Improving a minibinder against SsrA-binding protein

The target was SsrA-binding protein from Staphylococcus haemolyticus, which works with tmRNA to rescue stalled ribosomes. All structures and binding outcomes described here were predicted by computation, and none was measured.

Target sequence: MAKKKTKSPGTLAENRKARHDYNIEDTIEAGIALKGTEIKSIRRGSANLKDSYAQVKRGEMFINNMHIAPYEEGNRFNHDPLRSRKLLLHKKEIIKLGERTREIGYSLIPLKLYLKHGQCKVLLGVARGKKIHDKRQALKDKAMKRDVDRAIKDRY

Starting minibinder: QMSEEDVAIFLGDNMEYFKTKKGRKKFLEIAKKELSESNYKLVKKNFEEFMERYGENFENEEDQ

This is the structural model for those sequences.
């Protein structure tokens, strides 16, 4: 039986695997700082949220391991497909989420990327991981993948 | 008329300007020069709503 895929208007990407892998205890909407080439590429369905995660660094929040393919028409000044991208939230929200993710087994997982009122948004899930070892290994694997993708970009 | 996506692209292409008050002013000057009057008004409105909600995410040392 073929599973019918549906996208609501404005949805740019979904992280369907995350809802399988994690217990999502809460969600919060964040803005995301994207380059124009990234938005053009995402419009073509090129964003991949699989195995992506959000992390607080120095009072700011970033999404890591989100892949956005290069935009063909902008190849000279295109984006790094796996660059860290800044999430936009109130400072008190960033602090609260940072505190929650210090607890073992908790992660911030991007669930959906969508367009709302001329702005790109990410629905973040406060996710309780099923296995702590898998969380650690996923972070290592994402760092390794980022290094490979960066090497490929440098050849162009 | 710029679509919702076109506005997002324009903001994204110029987001480096949002870090300082000087840069935000420069951004609006660029938008006014590059866009039609109606598109400029649309971008300005969306930019102001964006900065009202997310302006604190663009703090940096150059504004002190």
């Amino acid at each position: 039986m073929a599973k019918k895929k549906t996208k609501s208007p404005g949805t740019l990407a979904e992280n369907r695997k995350a809802r399988h892998d994690y217990n999502i205890e809460d969600t919060i909407e964040a803005g995301i700082a994207l380059k124009g080439t990234e938005i053009k590429s995402i419009r073509r369905g090129s964003a991949n949220l699989k195995d992506s995660y959000a992390q607080v660094k120095r009072g700011e929040m970033f999404i890591n391991n989100m892949h956005i393919a290069p935009y063909e028409e902008g190849n000279r000044f295109n984006h790094d497909p796996l660059r860290s991208r800044k999430l936009l939230l109130h400072k008190k929200e960033i602090i609260k989420l940072g505190e929650r993710t210090r607890e073992i087994g908790y992660s911030l997982i991007p669930l959906k990327l969508y367009l709302k009122h001329g702005q790109c948004k990410v629905l973040l899930g406060v996710a309780r991981g099923k296995k702590i070892h898998d969380k650690r290994q996923a972070l290592k694997d994402k760092a390794m993948k980022r290094d490979v993708d960066r090497a490929i970009k440098d050849r162009y | 008329q710029m679509s919702e996506e076109d506005v997002a692209i324009f903001l994204g292409d110029n987001m480096e300007y949002f870090k300082t008050k000087k840069g935000r002013k420069k951004f609006l000057e660029i938008a006014k020069k590059e866009l039609s009057e109606s598109n400029y008004k649309l971008v300005k409105k969306n930019f102001e709503e964006f900065m009202e909600r997310y302006g604190e995410n663009f703090e940096n040392e150059e504004d002190q």

The starting design met the target with its first and third helices. On helix 1, E4 lay against target L115, H117 and G118, and E5 formed a salt bridge with target R43. Binder A8 and I9 rested on target I39, D13 hydrogen-bonded to the backbone of target G36, and M15 touched target A33.

On helix 3, binder F50, Y54, N57 and F58 gathered around target L88, with Y54 and N57 also hydrogen-bonding to the target's backbone. Binder R53 paired with target E29, and E56 reached target H90 and K91. This was the first working design, meaning the best so far, from which each variant was made and against which it was judged.

1. Swapping in A8Q left the design a far weaker predicted binder. The small alanine had sat against target I39, and with glutamine the binder could not be placed reliably. A longer, polar side chain may have been hard to accommodate in this setting. The mutation was dropped.

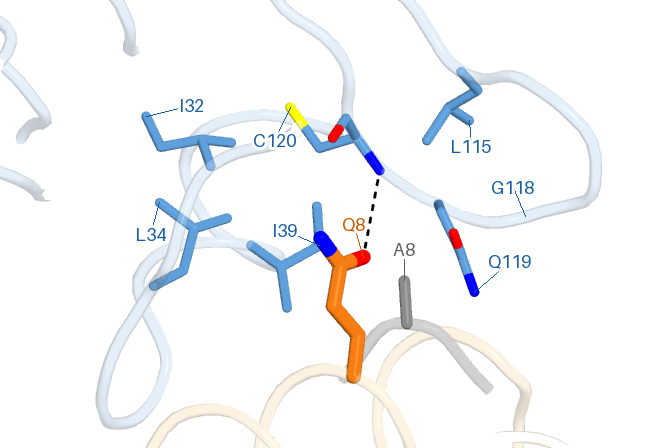
A8Q near target I39, L115, G118 and C120, with the old side chain in gray, the new one in orange and target residues in blue. Throughout, dashed lines are the polar contacts of just the one model drawn; only those that persist from model to model count as bonds in the text.

2. G12N+M15T+N57S appeared to impair predicted binding severely and was discarded. Binder G12 had grazed target L34, K35 and G36, M15 had touched target A33, and N57 had hydrogen-bonded with target K86 and L89 while leaning on L88. No dependable complex emerged. Crowding at position 12 or shorter reach at the other sites could have been responsible.

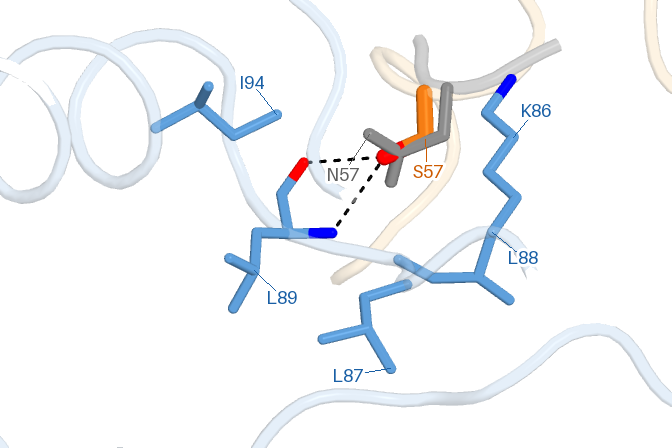
N57S beside target K86, L88 and L89.

3. Next came E4L, and predicted affinity improved. Leucine stayed against target H117 and G118, giving up glutamate's contact with L115 and its hydrogen bond to the G118 backbone. Elsewhere, binder N46 gained a hydrogen bond to the backbone of target H117. A nonpolar side chain may have suited this loop because it avoided the cost of stripping water from a charge. E4L entered the working design.

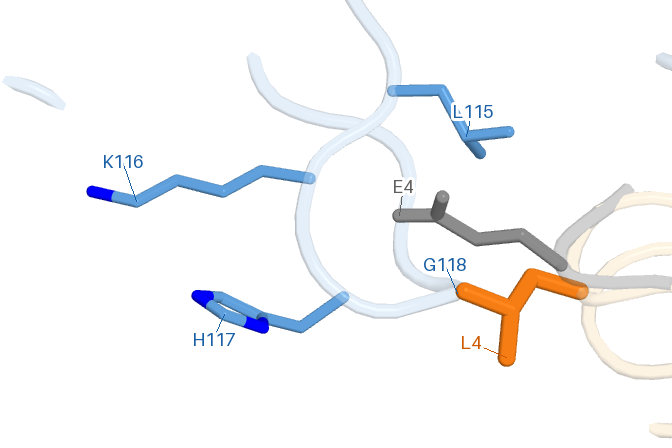
E4L beside target L115, H117 and G118.

4. In this model, A8Q on the L4 background appeared to leave the binder far worse at binding the target. Alanine had only brushed target I39, L115 and G118, yet glutamine left the binder without a convincing placement. Light contact evidently did not guarantee room for a larger residue. A8 was retained.

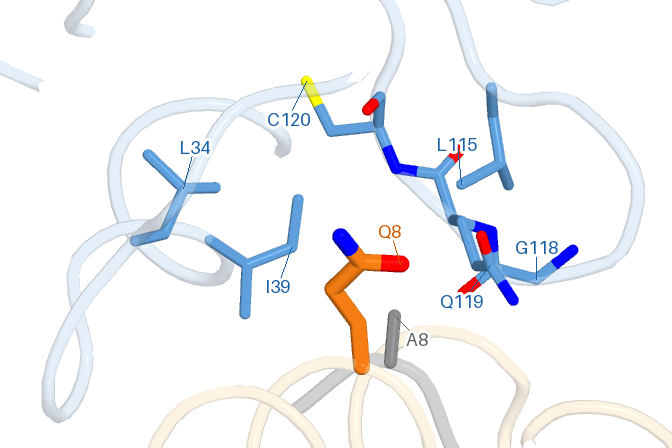
A8Q among target I39, L115, G118 and Q119.

5. As far as predicted binding went, D13E+R53W+F58R was highly detrimental. Binder D13 had bonded to the backbone of target G36, R53 had been near the like charge of target K121, and F58 had covered target L88. The variant had no reliable binding mode and was set aside. Putting a charge against L88 was a plausible cause, though the other mutations could also have contributed.

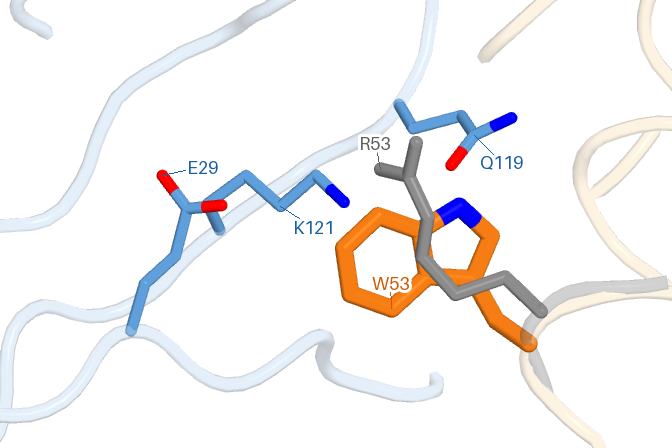
R53W near target E29, Q119 and K121, with the variant overlaid on the earlier design's pose.

6. Swapping in A8Q+N46Y gave a much weaker binder in the prediction. Binder A8 had lightly met target I39, L115 and G118, while N46 had bonded to the backbone of target H117. The new complex was too uncertain to interpret, but tyrosine at 46 was evidently not enough to make glutamine at 8 acceptable. The pair was dropped.

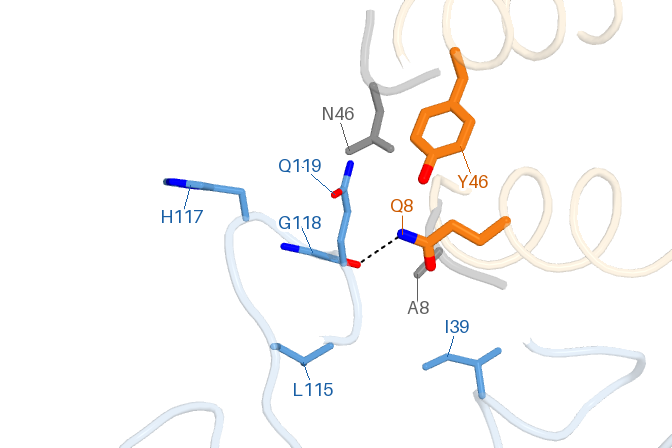
A8Q+N46Y with target I39, L115, H117, G118 and Q119.

7. E5W+N46Y appeared to improve modelled binding. Tryptophan gave up the salt bridge to target R43 but still lay against R43 and L115, and it reached further to target L12 and I39. Y46 touched target H117 in place of asparagine's hydrogen bond, binder L4 lost its contact with H117, and E56 settled against target K91. Covering a largely hydrophobic patch with the broad indole ring probably outweighed the lost charge pair, although neither mutation was tested alone. Both were carried forward.

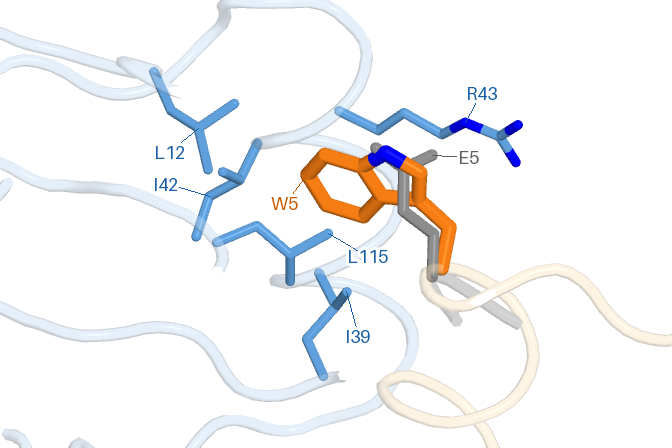
E5W among target L12, I39, I42, R43 and L115.

8. In this model, Y54V appeared to make the binder much worse at binding the target. Tyrosine had rested on target G31 and L88 and hydrogen-bonded to the G31 backbone and to K121. With valine, no trustworthy arrangement was found. Valine has neither the ring's reach nor its hydroxyl, which suggested that hydrophobicity alone was insufficient here. Y54 stayed.

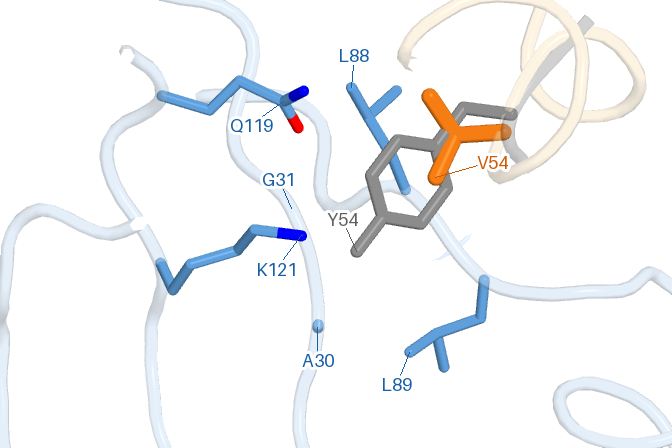
Y54V near target G31, L88 and K121, with the variant overlaid on the earlier design's pose.

9. With I9S+D13H+N57Y, predicted affinity fell sharply. Binder I9 had lain against target I39 and K40, D13 had bonded to target G36, and N57 had bonded to target K86 and L89. The binder could no longer be positioned with confidence. Lost nonpolar surface and disrupted hydrogen bonds were both reasonable explanations, and none of the mutations was kept.

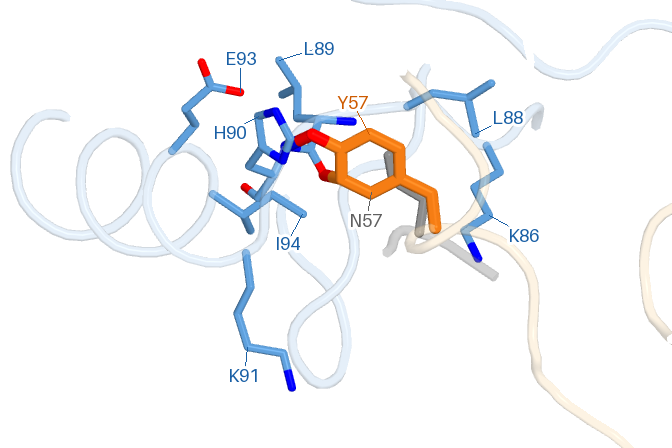
N57Y beside target K86, L88, L89 and H90.

10. As far as computed binding went, R53T was about neutral. Arginine had formed a salt bridge with target E29 while sitting close to the positive K121. Threonine merely grazed target H90, and binder Y54 gained contact with target L89. Removing an attraction and a repulsion together may have left the balance unchanged. The working design kept R53.

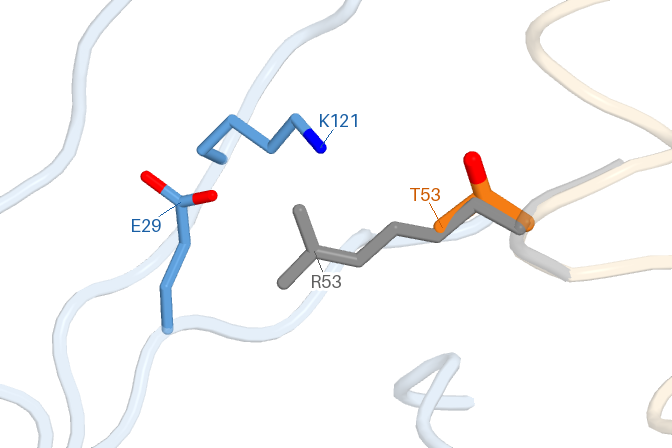
R53T near target E29 and K121.

11. Swapping in L11E+D13E left a far weaker predicted binder, and the pair was rejected. Binder L11 had only skimmed target G118, and D13 had bonded to the backbone of target G36. No clear binding mode remained. A charge at position 11 may have disturbed nonpolar packing, or the longer side chain at 13 may have spoiled the hydrogen bond's geometry.

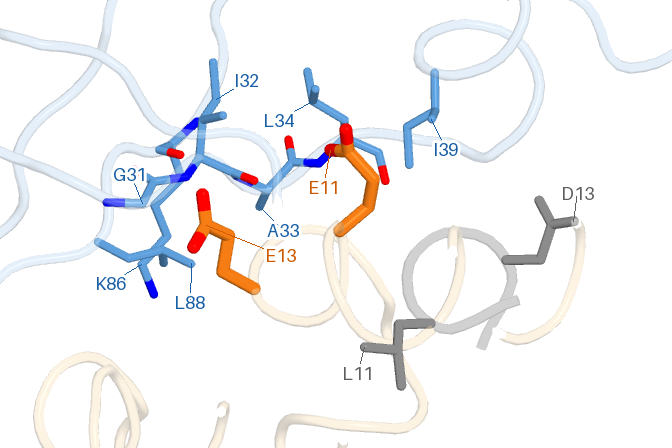
L11E+D13E near target A33, L34, I39 and L88, with the variant overlaid on the earlier design's pose.

12. E56Y+E59P+E61S appeared to impair predicted binding greatly. Tyrosine stayed against target H90 and K91 but lacked glutamate's hydrogen bond to H90. Binder positions 59 and 61 had no lasting contact with the target before or after. The contacts hardly explained so large a loss, though proline could have destabilized the end of helix 3. The working design was unchanged.

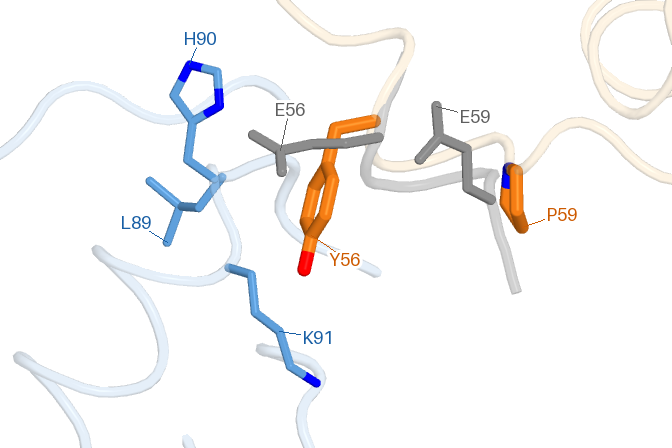
E56Y+E59P with target L89, H90 and K91.

13. L4E+W5E restored the original glutamates, and predicted affinity worsened. E4 bonded to the backbone of target H117 and G118, and E5 recovered its salt bridge with target R43, but tryptophan's contacts with target L12 and I39 vanished. Binder V7 and Y46 gained contact with target G118, while E56 eased away from target K91. This region seemed to reward nonpolar coverage over these polar bonds, so L4 and W5 remained.

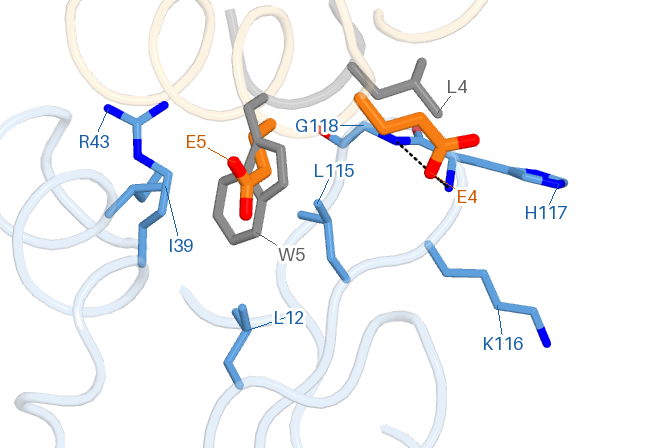
L4E+W5E with target L12, I39, R43, L115, H117 and G118.

14. In this model, A8Q+E49S+E62R appeared to leave the binder far better at binding the target, and it became the working design. Q8 kept alanine's contact with target I39, extended to G118 and Q119, and hydrogen-bonded to the backbone of G118 and C120. An amide suits exposed backbone because it can both donate and accept hydrogen bonds. S49 lost glutamate's faint contact with target H117 and Q119, and position 62 had no steady contact in either form. Binder W5, I9 and M15 gained contacts with target C120, G36 and L34, respectively, while Y46 and E56 lost their packing against target H90's side chain in the case of E56 and target H117 in the case of Y46. Every earlier A8Q variant had carried E5, so W5 may have helped seat helix 1 in a way that admitted glutamine. E49S or E62R could also have mattered, and the gain could not be assigned to Q8 alone.

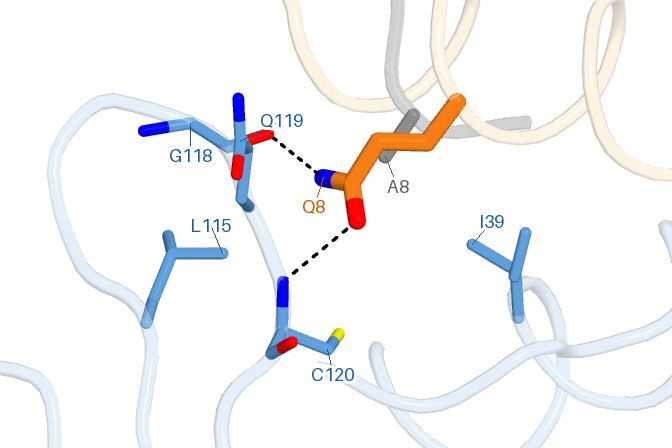
A8Q among target I39, L115, G118, Q119 and C120.

15. For predicted binding, F58M was strongly detrimental. Methionine still touched target L88, but distant contacts disappeared: binder W5 with target C120, M15 with target L34, and the hydrogen bond from Y46 to the backbone of target G118. The rigid ring may have held the whole binder in register better than a flexible chain could. F58 was retained.

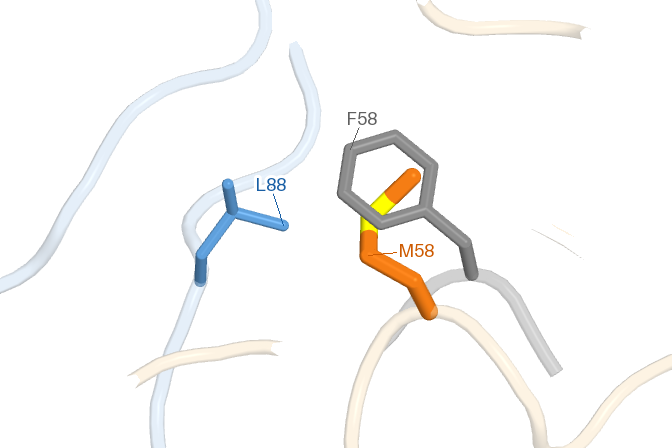
F58M beside target L88.

16. Swapping in L4G left the design a weaker predicted binder. Leucine had pressed against target G118, which glycine scarcely reached. Glycine also tends to destabilize helices. Together with the glutamate results, this suggested that position 4 preferred a nonpolar side chain of some size, and L4 stayed.

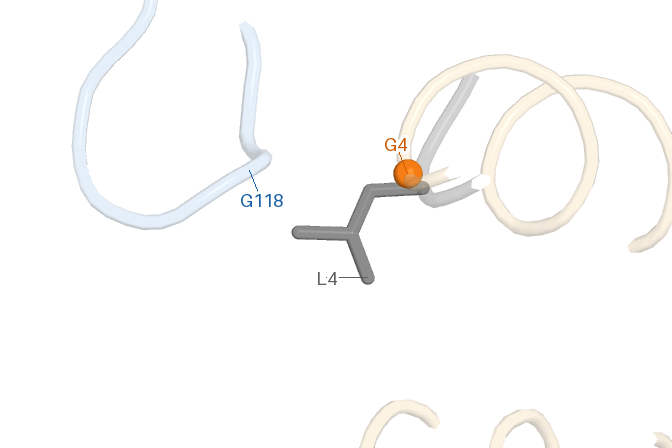
L4G beside target G118.

17. W5E+M15Y+N57Y appeared to damage modelled binding severely. Binder W5 had spanned target L12, I39, I42, R43, L115 and C120, M15 had lain along target A33, L34 and K35, and N57 had bonded on either side of target L88. The variant found no reliable placement and was discarded. With separate parts of the interface altered together, no single cause could be identified.

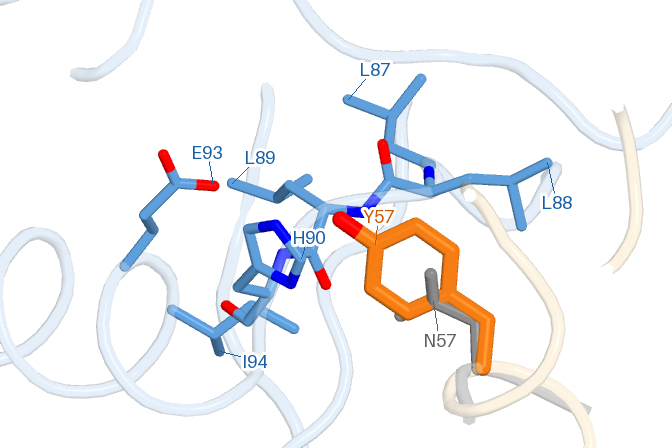
N57Y near target L88, L89, H90 and I94, with the variant overlaid on the earlier design's pose.

18. With M15R+E61Y, predicted affinity worsened greatly. Binder M15 had lined the target loop from A33 to K35, and E61 by now formed a salt bridge with target K86. The new complex was too uncertain to read. Arginine may have fitted the partly nonpolar loop poorly, and tyrosine could not have kept the charge pair. Neither was adopted.

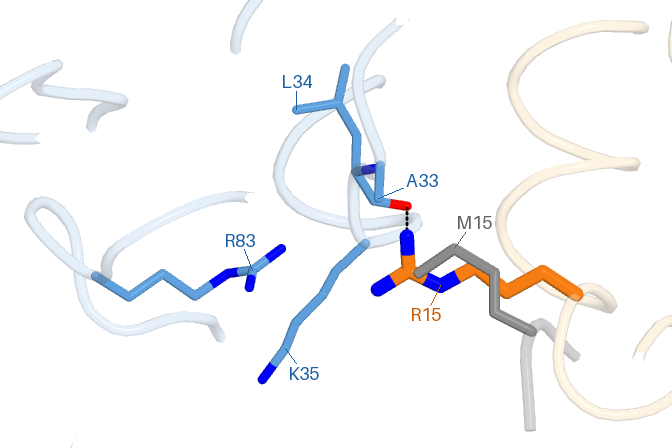
M15R near target A33, L34, K35 and R83.

The best design overall was variant 14, which carried E4L+E5W+A8Q+N46Y+E49S+E62R. It was predicted to bind far better than the starting design, with a confidently modelled interface.

Final sequence: QMSLWDVQIFLGDNMEYFKTKKGRKKFLEIAKKELSESNYKLVKKYFESFMERYGENFENERDQ

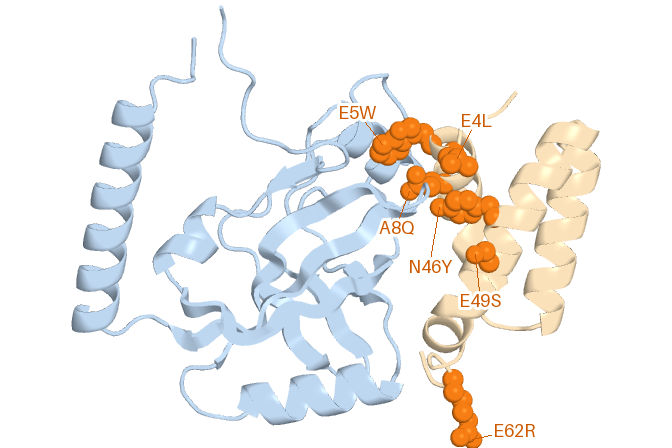
The final complex, with the target in pale blue, the binder in pale orange and side chains that differ from the start as orange spheres.

On binder helix 1, the predictions favored nonpolar coverage: leucine at 4 against target G118, tryptophan at 5 across the patch around target I39 and L115, isoleucine at 9 beside I39, and methionine at 15 along target A33 to K35. Positions 5, 9 and 15 were changed only alongside others, so their individual requirements were less certain. Glutamine at 8 reached the backbone of target G118 and C120, but was favored only in a design that also held W5, S49 and R62.

On helix 3, the predictions favored an aromatic cluster around target L88, with the clearest evidence for Y54 and F58, while F50 was never varied. Binder Y46, Y54, E56 and N57 supplied hydrogen bonds to the target's backbone, and E61, just beyond the helix, paired with target K86. Position 53 tolerated threonine despite losing its salt bridge. The predictions argued against shrinking L4, replacing the rings at 54 or 58 with smaller aliphatic side chains, and combinations that put charge into the nonpolar contacts, replaced D13 or N57, or brought proline into helix 3.